# Designing a minibinder for a FluMu N-terminal domain-containing protein

The target was the Mu-like prophage FluMu N-terminal domain-containing protein of *Mizugakiibacter sediminis*.

Target sequence: MPLQTLITVTAKRDGFRRAGRAWSTAPTTVPADAFDTDQLAALHREPMLVVEERQAEAPEGDAEPVKAEAPEGNTKSAKKAGK

Starting binder sequence: SELSPRARARAARFIRRAARRLGYPLSEDDIENLVSAWRLLLLYLAGEADGGSEAAYARYFSPAQLGLFFDLRAYYSPRYPELMREIEREVARQ

Here is the predicted structure of the unmutated complex.
Amino acid sequence: MPLQTLITVTAKRDGFRRAGRAWSTAPTTVPADAFDTDQLAALHREPMLVVEERQAEAPEGDAEPVKAEAPEGNTKSAKKAGK
Amino acid sequence: SELSPRARARAARFIRRAARRLGYPLSEDDIENLVSAWRLLLLYLAGEADGGSEAAYARYFSPAQLGLFFDLRAYYSPRYPELMREIEREVARQ
């Protein structure tokens, strides 16, 4: 079973940008492998963001919904499900 | 309330040039955050000109956006004080 690292990012304010995107006050969960090492470091050290990391079993080909994979948030339609 | 693409590009160019001149290493995200601060400062000044009350500010941005403005200013002013002063001066000129 493949493991993946997930990060949940919550911004202190809607619209604060790091790692190439704007974040929101609603928690957003994304795979950590969507970011390079420098981006991940930037997220973790950023005082405007609360970043939680966890390991999870990767959903097998289970693509995120078209709109938001996070429980809520800015509706990040930009999808990493390269299909 | 949104900057036009031309106004956004102008703000970004101002910020990039000032940061380079001042020797401040800004990421692209910092540039975009500061463009947001630029836009929010324009709205903030509009609210001040409209009386400076909470109702006046609410005509221009939400409480969340007002919070973002103050947090961005608090974030960048101690990190890049000369740049923030230049941004504030330039925005106020408009």

All structures and binding changes described here are computational predictions, not experimental observations.

## Round 1: L68E

L68, on helix 4 of the binder, lay against target R13. Replacing it with glutamate gave a better predicted binder, which became the baseline. E68 only grazed target R13 and D14, so direct contacts did not explain the gain, although a negative charge near the arginine may have helped.

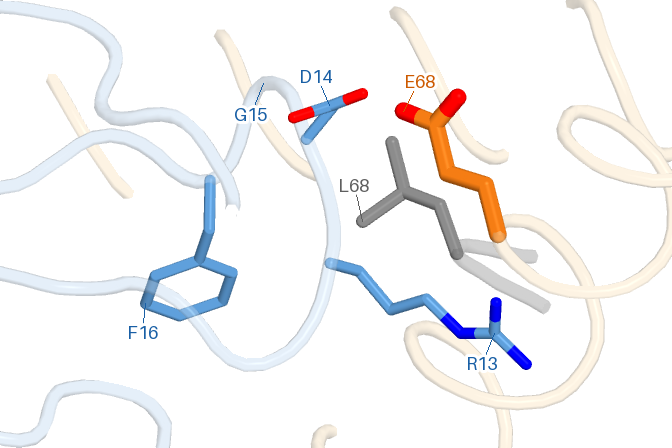
L68E, with the old side chain in gray, the new one in orange, and target R13, D14, G15 and F16 in blue. Throughout, dashed lines are the polar contacts of just the one model drawn; the description keeps to bonds found in a majority of the models.

## Round 2: D29H/D71L

D29, on binder helix 2, rested against target R17 and R18, formed a salt bridge with R17, and hydrogen-bonded to the target backbone at A19 and G20. Binder D71, on helix 4, paired with target R13. The variant was a far poorer predicted binder and could not be placed reliably on the target. Losing the carboxylates probably mattered, but their contributions could not be separated.

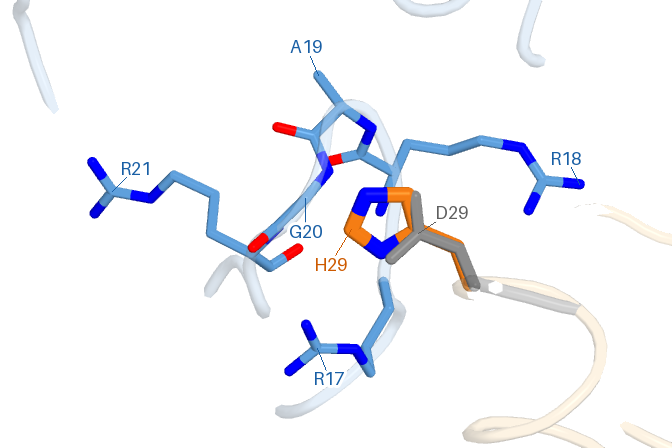
D29H overlaid on the baseline pose, with target R17, R18, A19 and G20.

## Round 3: D29T

Binder D29, the partner of target R17 and the nearby backbone, was changed alone to threonine. This was enough to make a much poorer predicted binder, with no dependable pose. Threonine can form hydrogen bonds but is neutral and branched, suggesting that the site needed aspartate's charge, its shape, or both.

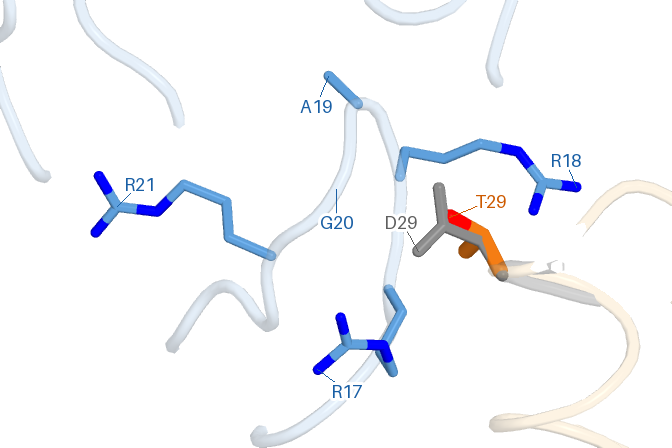
D29T superimposed on the baseline pose, beside target R17 through R21.

## Round 4: G67E

G67, on binder helix 4, made only marginal contact with target R13. With glutamate there, the design was about as good a predicted binder as the baseline, and the edit was not kept. E67 did form a salt bridge with R13. The cost of desolvating and ordering the charged side chains may have cancelled their attraction.

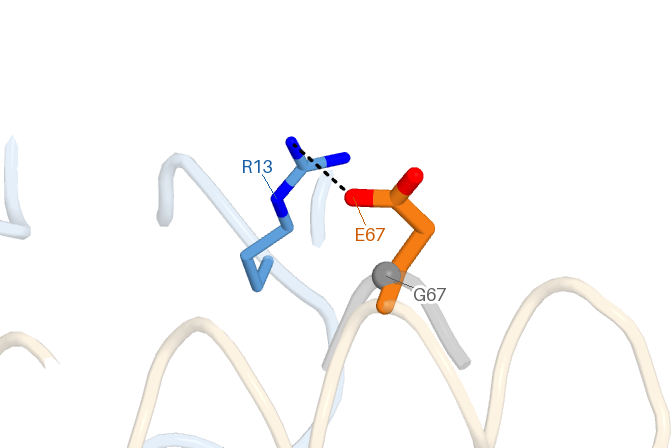
G67E beside target R13.

## Round 5: D29Q/N33E/G67L/D71F

On binder helix 2, D29 engaged target R17 through G20, while N33 touched target F16 and R17 and hydrogen-bonded to the R17 backbone. On helix 4, G67 brushed target R13 and D71 formed a salt bridge with it. Together the edits produced a far poorer predicted binder whose placement was uncertain. Disrupted polar contacts were a likely cause, though no single edit could be blamed.

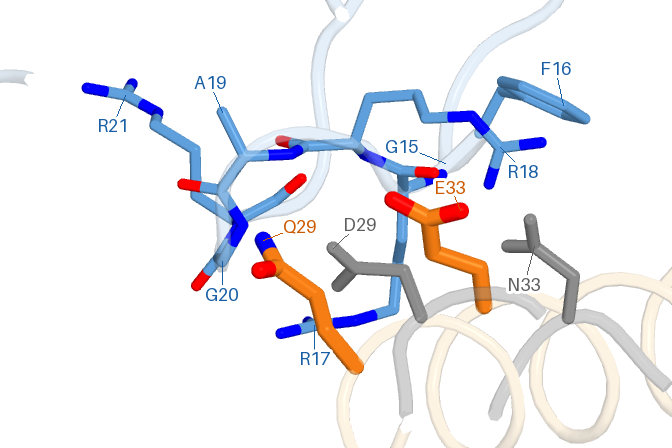
D29Q/N33E laid onto the baseline pose, with target G15 through R21.

## Round 6: Y75E

Y75, on binder helix 4, sat against target F16, E46 and M48 and hydrogen-bonded to target R18 and E46. The glutamate variant was a much poorer predicted binder. E75 still touched F16 and M48 and gained a salt bridge with R18, but it brought a negative charge close to E46. That repulsion and the missing aromatic surface probably outweighed the new ion pair.

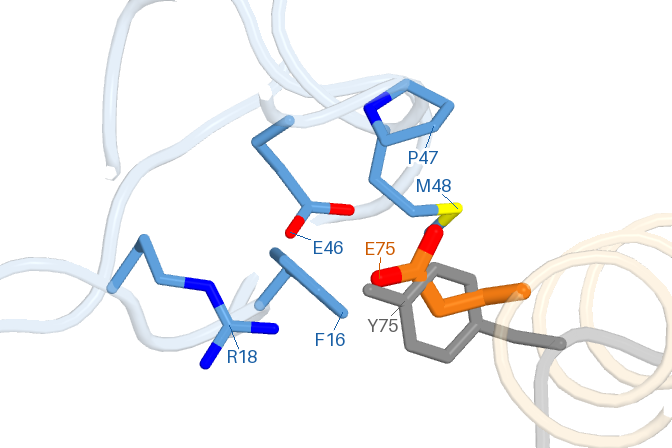
Y75E among target F16, R18, E46, P47 and M48.

## Round 7: D29W/Y76D

Tryptophan replaced binder D29 at target R17 through G20, and aspartate replaced Y76, a helix 4 residue that lightly touched target F16 and R18. A far poorer predicted binder resulted, without a well-defined pose. The bulky indole seemed ill suited to aspartate's polar contacts, although Y76D may also have contributed.

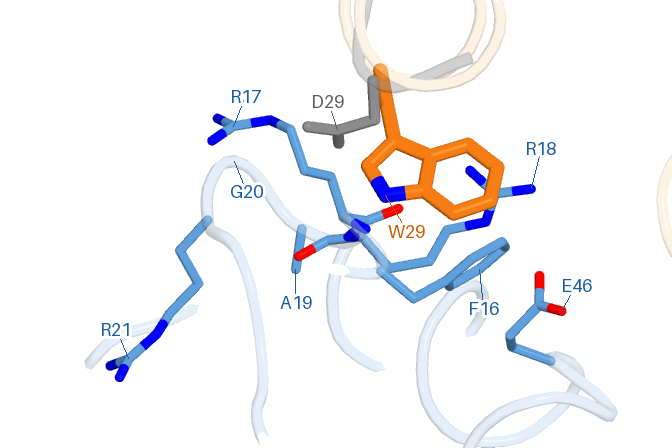
D29W overlaid on the baseline pose, with target F16 through R21 and E46.

## Round 8: A64G/Y75R

A64, in a binder loop, had no steady target contact, while binder Y75 touched target F16, R18, E46 and M48. This pair of edits made a better predicted binder, and both joined L68E in the baseline.

G64 just reached target R13. R75 formed a salt bridge with target E46 and lay along E46, P47 and M48, despite the like charge of target R18 nearby. Elsewhere, binder S27 gained a hydrogen bond to R18, and binder E68 and D71 settled against target R13 and K12, respectively. Complementing E46 was a plausible benefit, but the more flexible loop could also have improved the fit.

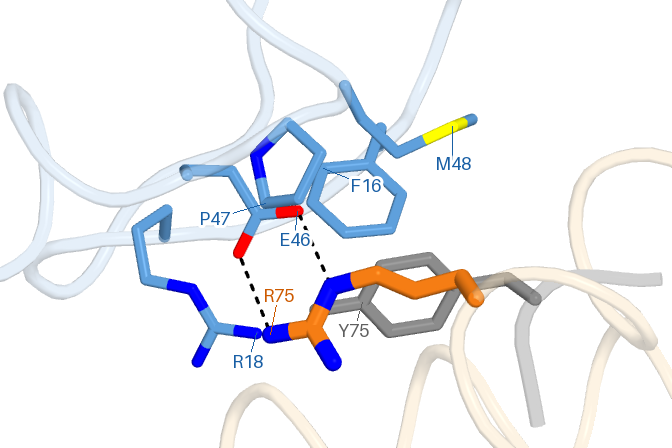
Y75R with target F16, R18, E46, P47 and M48.

## Round 9: E32A/L72E

E32, on binder helix 2, leaned on target R17, and L72, on helix 4, covered target F16. Changing both gave a much poorer predicted binder.

A32 scarcely reached R17, and E72 formed a salt bridge with target R13 instead of contacting F16. Binder D71 lost its own bridge to R13, and binder S27 and Y76 lost hydrogen bonds to target R18. The variant appeared to have sacrificed useful packing merely to exchange one partner of R13 for another.

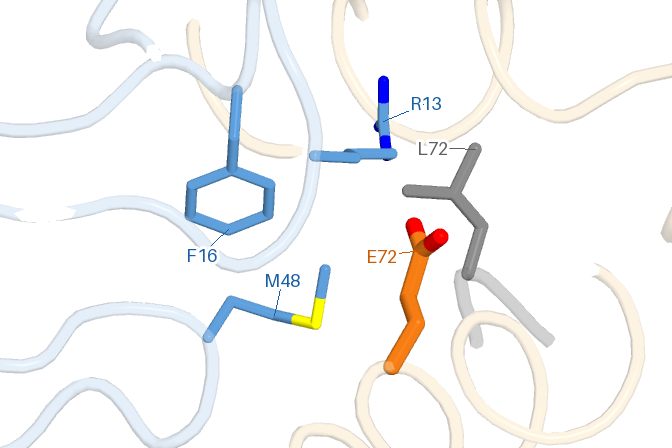
L72E near target R13, F16 and M48.

## Round 10: D29Y/N33W

Aromatic residues replaced binder D29 and N33, which hydrogen-bonded to the target backbone, D29 at A19 and G20 and N33 at R17. The design was a far poorer predicted binder, and no reliable pose emerged. Large rings may have prevented the close approach that those bonds required.

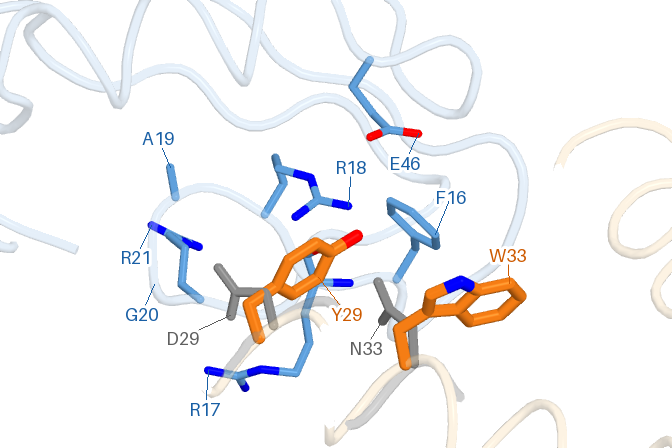
D29Y/N33W superimposed on the baseline pose, with target F16 through R21 and E46.

## Round 11: S27A/E32A/D71H/R75M

The binder's loop residue S27 hydrogen-bonded to target R18, and its E32 touched target R17. Binder D71 formed salt bridges with target K12 and R13, as binder R75 did with target E46. Editing all four yielded a much poorer predicted binder with an unresolved binding mode. The combined loss of polar partners was the likely reason.

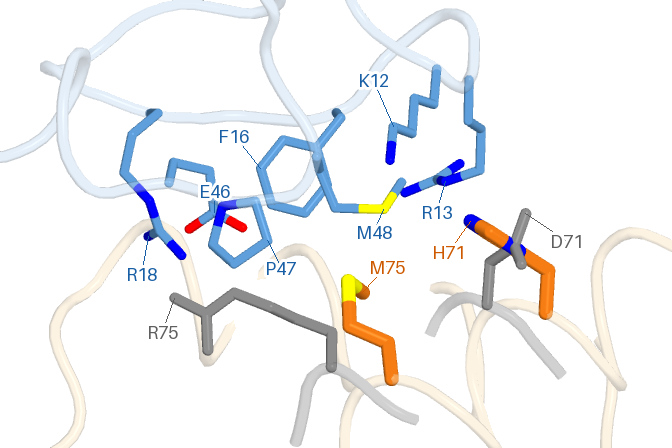
D71H/R75M with target K12, R13, F16, R18 and E46 through M48.

## Round 12: L26V/L42R/F70Y/R75K

Binder L26 (loop), L42 (helix 2) and F70 (helix 4) had no steady target contacts, whereas R75 lay along target E46, P47 and M48. The variant was a poorer predicted binder.

The first three positions still made no steady contact. K75 kept the E46 salt bridge and stayed near target R18, but rested on target F16 instead, and binder S27 and Y76 lost their hydrogen bonds to R18. Lysine may have lacked arginine's broad packing surface, though the other edits could have acted through the binder's fold.

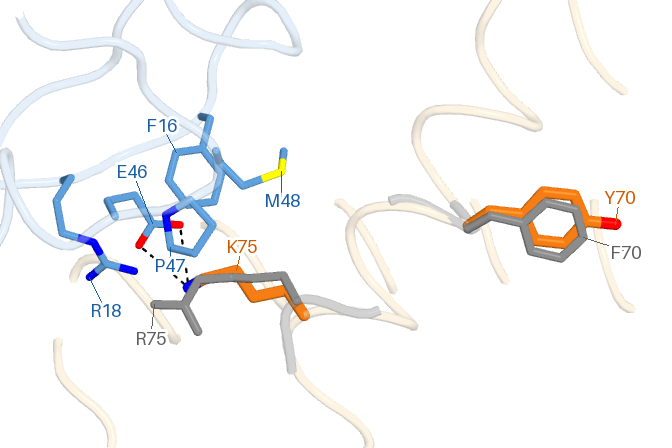
F70Y/R75K with target F16, R18, E46, P47 and M48.

## Round 13: E32H

Histidine replaced binder E32, which rested on target R17. The result was neither a better nor a poorer predicted binder to any clear degree, and the baseline stood. H32 kept the R17 contact, suggesting that a negative charge was not essential here.

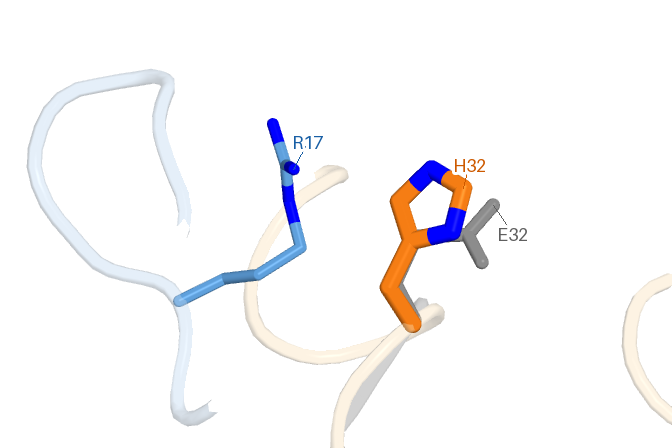
E32H beside target R17.

## Round 14: Y76H

In this baseline, binder Y76 hydrogen-bonded to target R18. Histidine in its place made a far poorer predicted binder. H76 had no steady target contact, and the bond from binder S27 to R18 also disappeared. The shorter side chain probably could not reach the arginine, which may have unsettled the surrounding contacts.

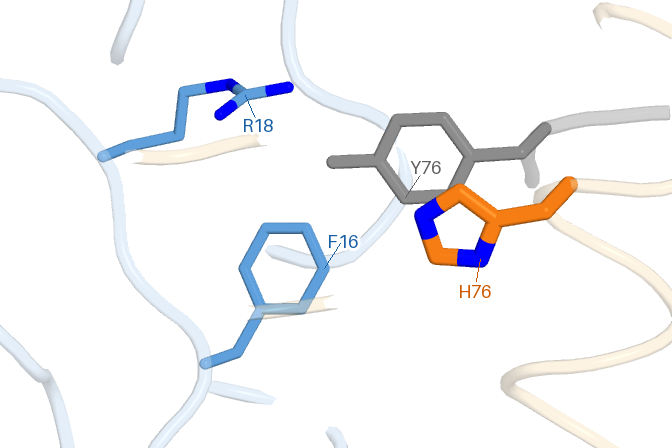
Y76H with target F16 and R18.

## Round 15: E32I/R75Y

Isoleucine replaced binder E32 at target R17, and binder R75, the partner of target E46, reverted to tyrosine. This was a poorer predicted binder.

I32 still touched R17, and Y75 recovered its contacts with target F16, R18, E46 and M48. However, the contacts that binder S27, E68 and D71 had gained in round 8 were lost. This hinted that they had depended on R75, although an effect of E32I could not be excluded.

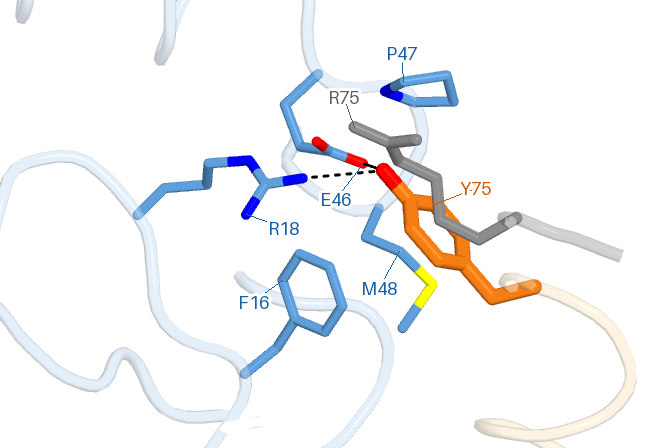
R75Y among target F16, R18, E46, P47 and M48.

## Round 16: S27R/D29E/N33D/L72F

Binder S27 bonded to target R18, binder D29 and N33 held the target backbone, and binder L72 lay on target F16. With all four changed, the design was a much poorer predicted binder and lacked a trustworthy pose. R27 might have repelled R18, or the backbone hydrogen bonds might have failed, but the causes could not be disentangled.

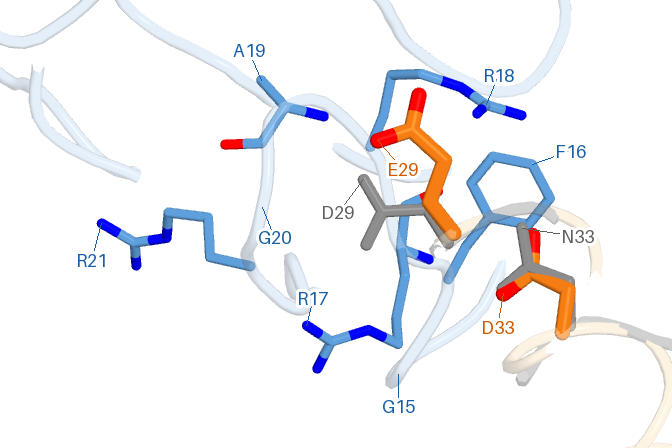
D29E/N33D laid onto the baseline pose, with target G15 through R21.

## Round 17: S27D/N33M/E68L/L72E

These edits altered the binder's contacts with target R18 (from S27), F16 and R17 (from N33), R13 (from E68) and F16 again (from L72). They gave a far poorer predicted binder that could not be positioned with confidence. Methionine could not reproduce asparagine's hydrogen bonding, and glutamate was an unlikely partner for a phenyl ring, so either may have contributed.

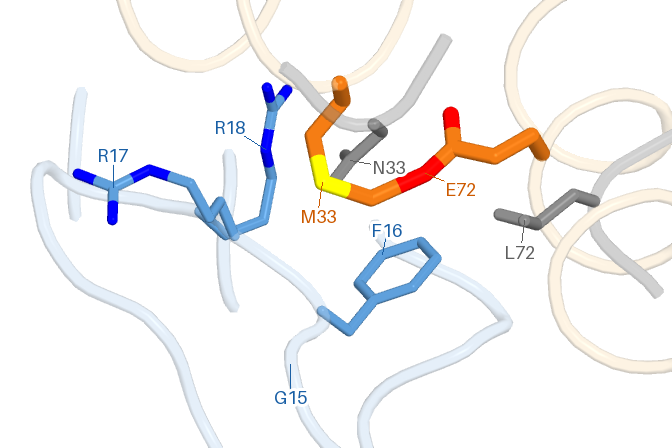
N33M/L72E with target G15, F16, R17 and R18.

## Round 18: D29E

Binder D29, which paired with target R17 and bonded to the backbone of target A19 and G20, was lengthened by one methylene group. The outcome was a much poorer predicted binder with no reliable pose. Because the charge was unchanged, the site appeared to require a carboxylate at precisely aspartate's reach.

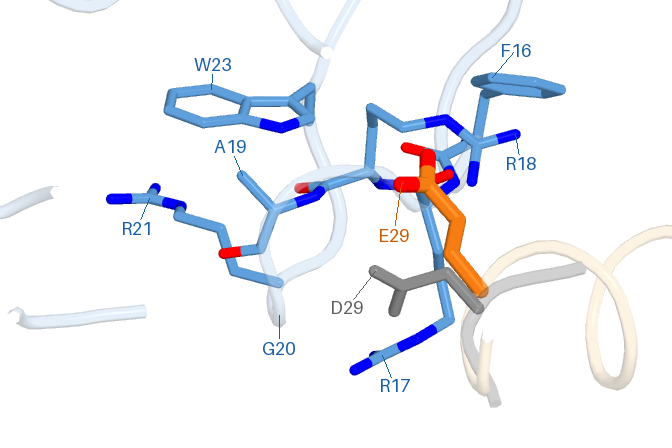
D29E overlaid on the baseline pose, with target F16 through R21 and W23.

## Round 19: S27D/E68Y/A74L/R75Y

Binder S27 hydrogen-bonded to target R18. On helix 4, E68 touched target R13, A74 had no steady contact, and R75 paired with target E46. The combination was a better predicted binder, and all four edits were kept.

D27 formed a salt bridge with R18. Y68 spread across target R13, G15 and F16 and hydrogen-bonded to the backbone of the latter two. Y75 regained its earlier packing and its hydrogen bonds to R18 and E46, L74 made no steady contact, and binder Y76 lost its bond to R18. Since R75Y had also been part of the setback in round 15, the new contacts of D27 and Y68 were plausible sources of the gain, though neither edit was tested alone.

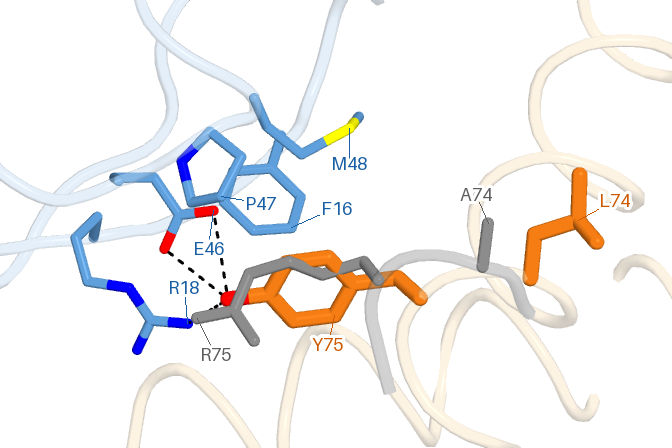
A74L/R75Y with target F16, R18, E46, P47 and M48.

## The final design

The round 19 design was the best overall, a far better predicted binder than the starting sequence, with a confidently modelled interface. Its net edits were S27D/A64G/L68Y/A74L.

Final binder sequence: SELSPRARARAARFIRRAARRLGYPLDEDDIENLVSAWRLLLLYLAGEADGGSEAAYARYFSPGQLGYFFDLRLYYSPRYPELMREIEREVARQ

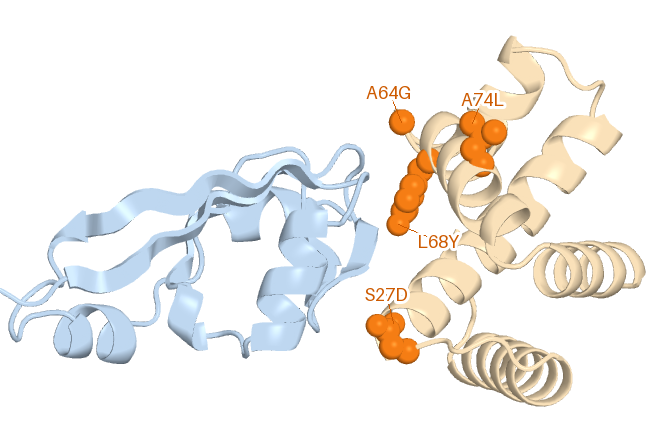
The final complex, with the target in pale blue, the binder in pale orange, and side chains that differ from the start as orange spheres.

## What the target wants from a binder

The predictions favored acidic side chains facing the target's basic residues: binder D27 and D30 at target R18, D29 at target R17, and D71 at target K12 and R13. They also favored hydrogen bonds to the target backbone from binder D29, N33 and Y68. The clearest requirement was aspartate at position 29, where even glutamate was a poor substitute. N33 and D71 were changed only alongside other edits, so their importance was less certain.

Around target F16, the favored binder residues were leucine at 72 and tyrosine at 68. Binder position 75 accepted tyrosine or arginine, depending on its neighbors, each combining packing on target M48 with a polar bond to target E46. Tyrosine was strongly preferred to histidine at binder position 76, even though its hydrogen bond was absent from the final design, while position 32 tolerated histidine.

The predictions argued against replacing binder D29, placing an acid at 75 beside target E46 and, less directly, putting an acid at 72. A new salt bridge was not enough by itself to improve predicted binding, and the favored designs combined charge pairing with intact packing and backbone hydrogen bonds.